Engineer: The target is single-stranded DNA-binding protein 2 from Streptococcus agalactiae serotype III: MYNKVIMIGRLTAKPEMVKTPTDKSVTRATVAVNRRFKGSNGEREADFINVVMWGRLAETLASYGTKGSLISVDGELRTRKYEKDGQTHYITEVLASSFQLLESRSQRAMRENNISGDLSDLVLEEEELPF

The starting design is a 79-residue minibinder: DLERRRRYVLGVIHGRIDNLHGYASKEDGFSPFVQAAARRAIRQLERLQRESRLYSPRALRAKADAVYEGFFREARADQ

Folding the sequences together gives this model.
């Protein structure tokens, strides 16, 4: 049996860790993954992939991840279900086994500080970062 | 254009709803307080989905962010 996911994308929000009453750490995130090709309307679309991390992975992502962080994730697909209005709904998510933040400290700082510096000699379109 | 931005924000909202179901689930052992907070946040995001055309994409994103951040504030306070 084999189940493997590998992806690279950007975090849509600052990852936040939540602890259970038994002190287990969980971080859930959504990774926006751009599709390779633009759609028929000439616009690039993204897939929004949910990732769950437990324990030390959860703590590390919450400590170092930010909105817009470029991240690689390795894991496996897992399904969950919930009941609503008498119906069962299924959610597919990635249970991460590892991740890496792919931006250097200077690349992250530049991205996070664009507004403060973009009016001097550069034209930057902040609204084109759809995190 | 505005419709592309709206579709992107709706994708973000959908992902957040699915993530919140993880916190609302009994399977992972979150407190009843956190589970209830997650369900309230889900209902608020679902309303934003239904009413998405009442807002610019930027305003829709800001409202969705506020709901999601509010959930994490509640979850931290329960710890």
């Amino acid at each position: 049996m084999y189940n493997k996911v590998i992806m690279i994308g950007r975090l849509t929000a600052k990852p936040e860790m939540v602890k259970t009453p038994t002190d287990k750490s969980v971080t859930r995130a959504t990774v926006a993954v751009n599709r390779r090709f633009k759609g028929s309307n000439g616009e690039r679309e993204a897939d929004f992939i949910n990732v769950v991390m437990w324990g030390r992975l959860a703590e590390t992502l919450a400590s170092y991840g930010t909105k817009g962080s470029l991240i690689s994730v390795d894991g496996e697909l897992r399904t969950r279900k919930y009941e609503k209005d008498g119906q069962t709904h299924y959610i597919t998510e990635v249970l991460a086994s590892s991740f890496q933040l792919l931006e250097s400290r200077s690349q992250r700082a530049m991205r996070e500080n664009n507004i403060s510096g973009d009016l001097s000699d550069l034209v930057l379109e902040e609204e084109e970062l759809p995190f | 254009d505005l419709e592309r931005r709206r579709r992107y924000v709706l994708g973000v909202i959908h992902g957040r709803i699915d993530n919140l179901h993880g916190y609302a689930s009994k399977e992972d052992g979150f407190s009843p307080f956190v589970q209830a907070a997650a369900r309230r946040a889900i209902r608020q995001l679902e309303r934003l989905q239904r009413e998405s055309r009442l807002y610019s994409p930027r305003a829709l994103r800001a409202k969705a962010d506020a709901v999601y951040e509010g959930f994490f504030r509640e979850a931290r306070a329960d710890q």

How does it sit?

Analyst: The binder's first helix lays Y8 and V12 against target F48, while N19 hydrogen-bonds to target T30 and N50. Binder Y23, F30, F72 and A75 gather around target V18. Every structure and every gain, loss or tie discussed here is computed, not measured.

Engineer: Suppose Y8E, G22W and E46R are introduced into the binder. Y8 touches target A46, F48, P130 and F131, G22 grazes target R28 and R80, and E46 pairs with target K84. What happens to binding?

Analyst: It is predicted to weaken greatly. W22 gains packing, but E8 keeps only target F48, R46 faces the like-charged K84, and the binder shifts, losing N19's hydrogen bonds. Any of these mutations could contribute, and none is kept.

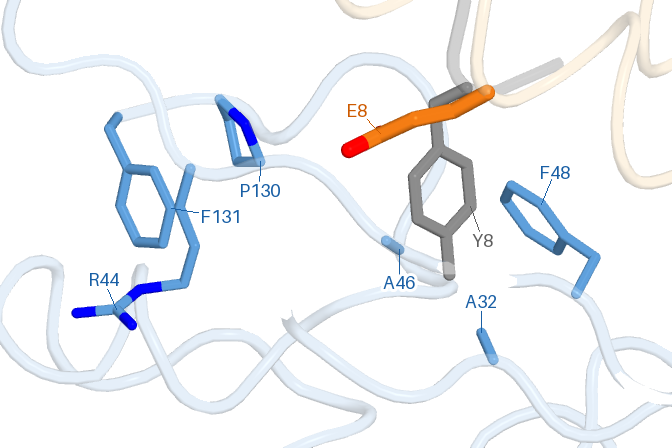
Y8E near target A46, F48, P130 and F131, with the old side chain gray, the new one orange and target residues blue. The close-ups each come from a single predicted structure, whose polar contacts are dashed; the text follows the consensus of the predictions, so the two can differ.

Engineer: G15's backbone hydrogen-bonds to target N50, and loop residue G29 brushes target T20 and P21. Do G15N and G29R disrupt association?

Analyst: No, predicted association is about the same. N15 adds hydrogen bonds to target N50 and the F48 backbone, while R29 hardly engages. Binder V12 loses its original packing, perhaps cancelling the gain. The starting design stays.

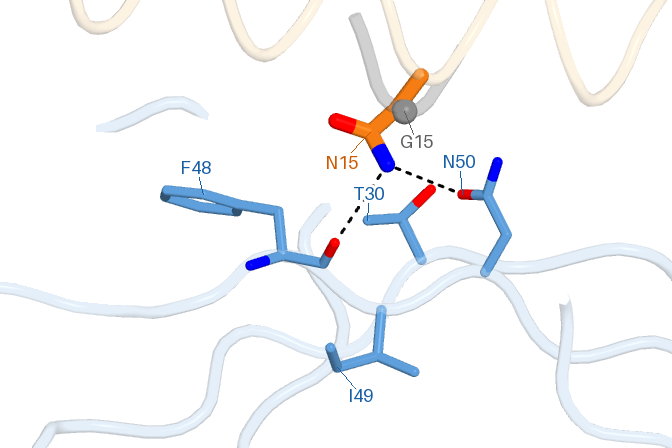
G15N beside target T30, F48 and N50.

Engineer: G11, in the first helix, only skims target F48. Predict the effect of G11V on complex formation.

Analyst: It is predicted to be favored. Valine rests against F48, probably covering nonpolar surface that glycine leaves open. This becomes the working design.

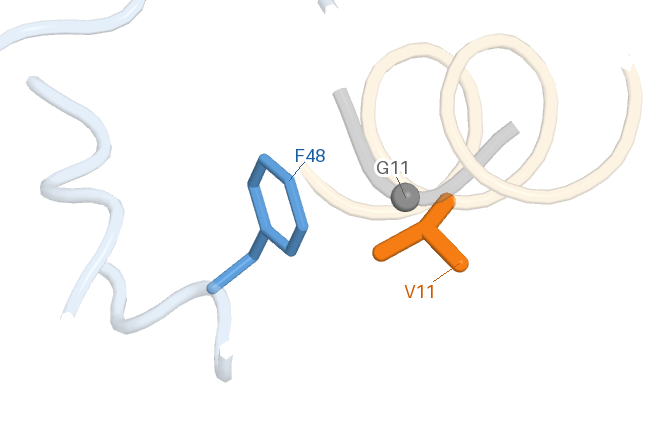
G11V beside target F48.

Engineer: Suppose V11G reverses that mutation, together with D18E. D18 touches target I91, and its backbone bonds to target R80. What follows?

Analyst: Little predicted change, so V11 and D18 stay. The longer E18 reaches target N50 with a hydrogen bond, which may offset the lost valine packing.

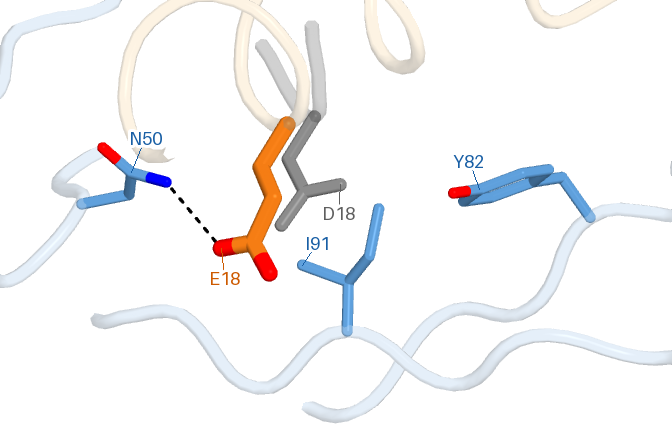
D18E near target N50, Y82 and I91.

Engineer: V11 meets target F48, and Y23 lies against target V18 and R28. Do V11L and Y23W disrupt association?

Analyst: Yes, in the prediction, so both are dropped. The larger side chains keep the same partners, and the contacts don't explain the loss.

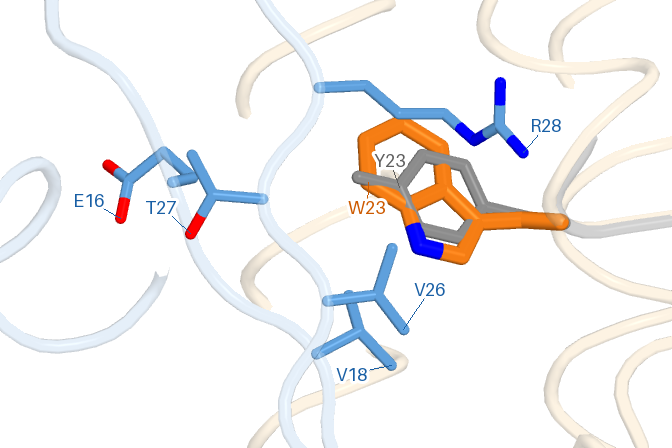
Y23W near target V18 and R28.

Engineer: Y8 now hydrogen-bonds to target E45 and the A46 backbone, and touches F48 and P130. What is the prediction for Y8F?

Analyst: Complex formation is expected to be essentially unaffected. F8 loses those bonds but contacts target F48, P130 and F131, suggesting that the ring matters more than the hydroxyl. The working design keeps tyrosine.

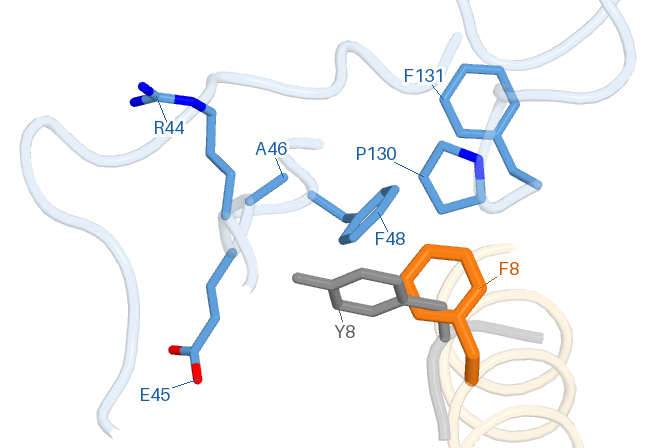
Y8F among target E45, A46, F48, P130 and F131.

Engineer: Suppose the next trial makes D1R, R7Y and R58S. D1 sits near the like-charged target E43, R7 pairs with target E45, and R58 has no lasting contact.

Analyst: Predicted binding hardly moves, and none is kept. R1 gains a salt bridge to E43, Y7 gives one up and S58 stays unengaged, plausibly an even trade.

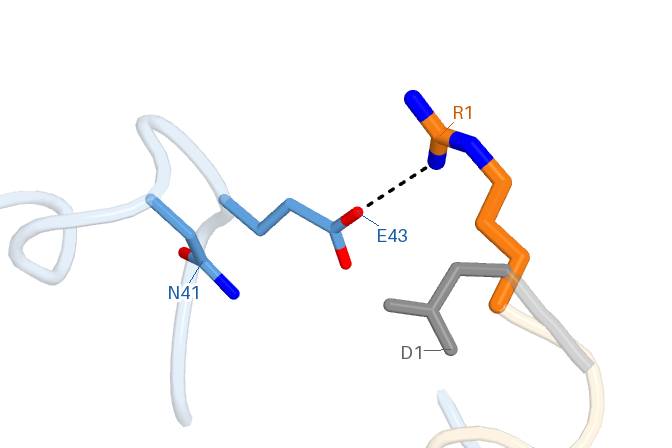
D1R near target N41 and E43.

Engineer: Y8, V11 and V12 all lean on target F48. Does combining Y8F, V11G and V12M disrupt association?

Analyst: No, association is predicted to improve. F8 nestles between target A32, A46 and F48 and the helical L119, S120, V123 and L124. M12 spans target T12 and F48, while G11 largely lets go. Y8F alone is neutral, so this fuller burial seems to depend on the combination. The working design is now the start plus Y8F and V12M.

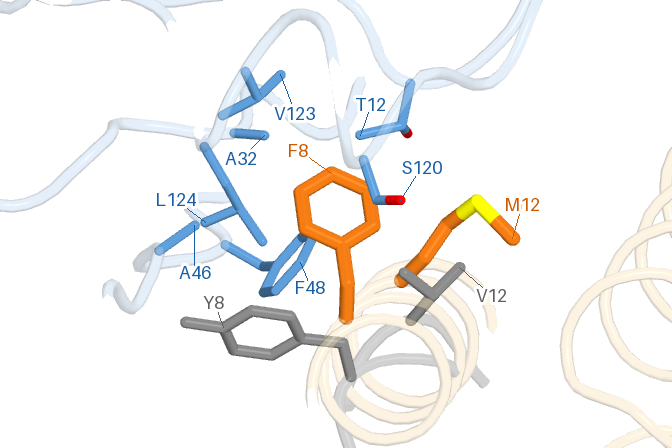
Y8F and V12M among target T12, A32, F48, V123 and L124.

Engineer: L54, in the second helix, makes no consistent target contact. Predict the outcome of L54Q.

Analyst: Complex formation is expected to stay much the same, probably because glutamine doesn't engage the target either. Leucine remains.

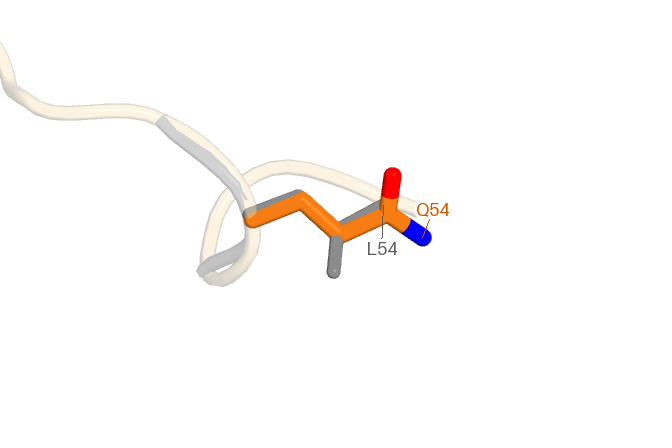
L54Q, with no target residue near enough to draw.

Engineer: Suppose F8Y and R16M go in. F8 occupies that largely nonpolar pocket, and R16 bonds to the backbone of target T12. What happens?

Analyst: Little change is predicted, and neither is adopted. Y8 retains target A32, A46, F48 and V123, while M16 loses the bond and only grazes target T30. Either ring appears acceptable.

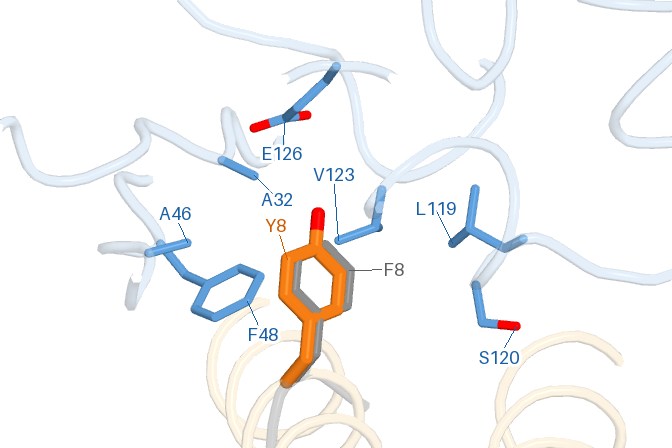
F8Y among target A32, A46, F48 and V123.

Engineer: In the same pocket, does F8E disrupt association?

Analyst: Yes, modelled association weakens, so F8 stays. Glutamate loses the pocket contacts and merely brushes target P130, likely because burying a charge among nonpolar groups is costly.

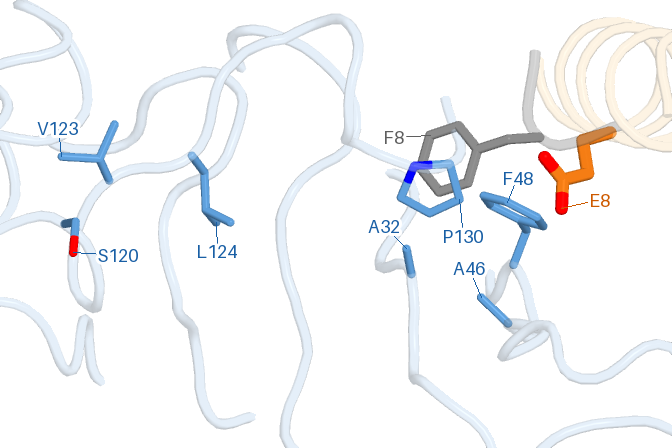
F8E with target A32, F48, V123, L124 and P130.

Engineer: F72, in the binder's third helix, rests against target E16 and V18. Predict the outcome of F72K.

Analyst: Complex formation is predicted to be strongly disfavored, so F72 stays. Lysine still touches target E16 and bonds to the backbone of target K14, but both it and binder A75 lose target V18. The ring probably supplies nonpolar cover that a charged chain cannot.

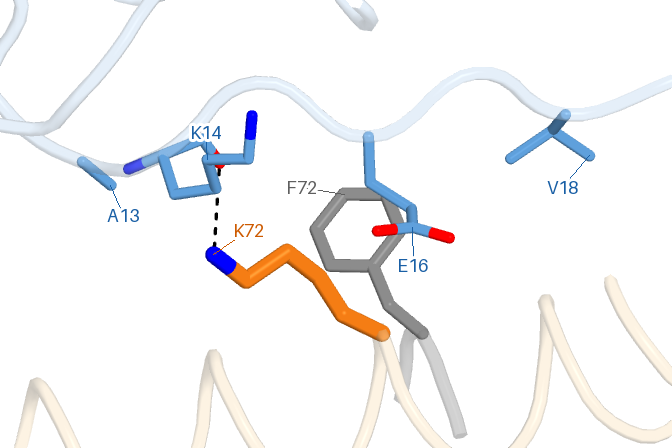
F72K near target K14, E16 and V18.

Engineer: Suppose F8W goes into the pocket, where F8 lies between target F48 and the helix bearing V123. What happens to binding?

Analyst: It is predicted to weaken slightly, and F8 is retained. Tryptophan keeps target A32, F48 and L124 and adds T12 and a hydrogen bond to E127, but loses A46, L119, S120 and V123. It may be a little too bulky.

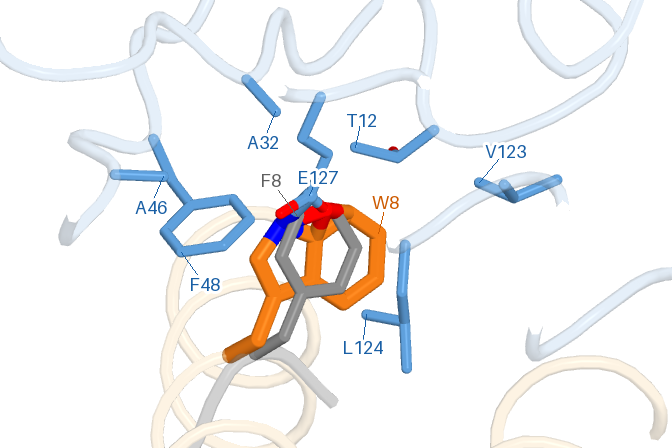
F8W among target T12, A32, F48, L124 and E127.

Engineer: D18 still touches target I91 and bonds through its backbone to target R80. R61, in the third helix, pairs with target D118 but sits near the like-charged target K67. Do D18E and R61E disrupt association?

Analyst: No, association is predicted to improve, and both mutations join the working design. E18 keeps its contacts and adds a hydrogen bond to target N50. E61 forms a salt bridge with K67, though it now faces the like-charged D118. Either new bond may help, but neither mutation is tried alone.

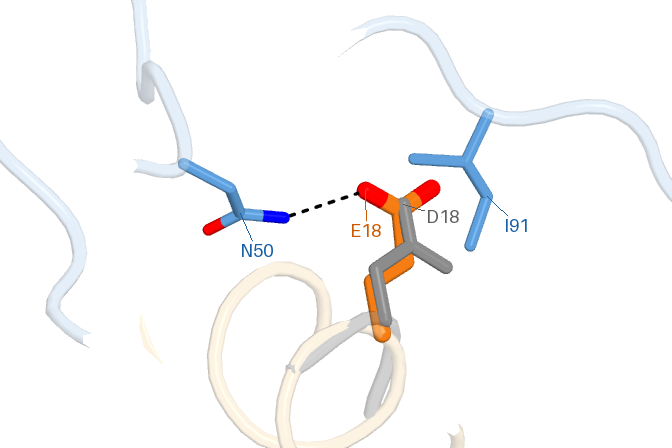
D18E near target N50 and I91.

Engineer: Which design comes out best overall?

Analyst: The one carrying Y8F, V12M, D18E and R61E. It is predicted to bind far better than the start, with a confidently modelled interface. Its sequence is: DLERRRRFVLGMIHGRIENLHGYASKEDGFSPFVQAAARRAIRQLERLQRESRLYSPRALEAKADAVYEGFFREARADQ

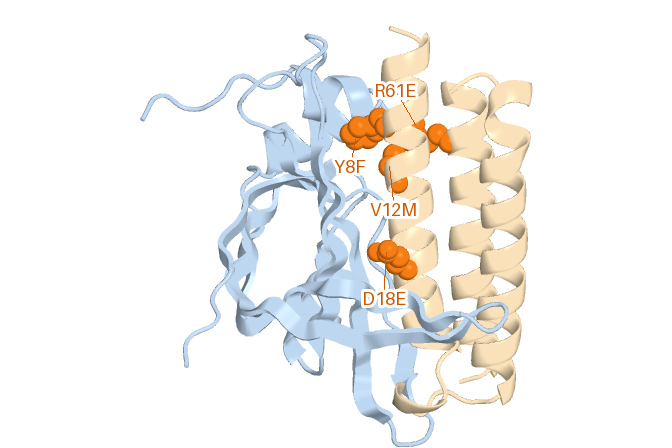
The final complex, with the target pale blue, the binder pale orange and the side chains of Y8F, V12M, D18E and R61E as orange spheres.

Engineer: What does this target want from a binder?

Analyst: The predictions favor covering two nonpolar patches. Around target F48, they favor phenylalanine or tyrosine at binder position 8, with nonpolar support from V11 or, in the best design, M12 beside G11. Around target V18, they favor the ring of F72, accompanied by Y23 and F30.

Polar contacts complete the best model: binder E18 and N19 hydrogen-bond to target N50, and binder E46 and E61 pair with target K84 and K67. The predictions argue against a charge in place of the ring at 8 or 72, against enlarging 11 and 23 together and, more mildly, against tryptophan at 8.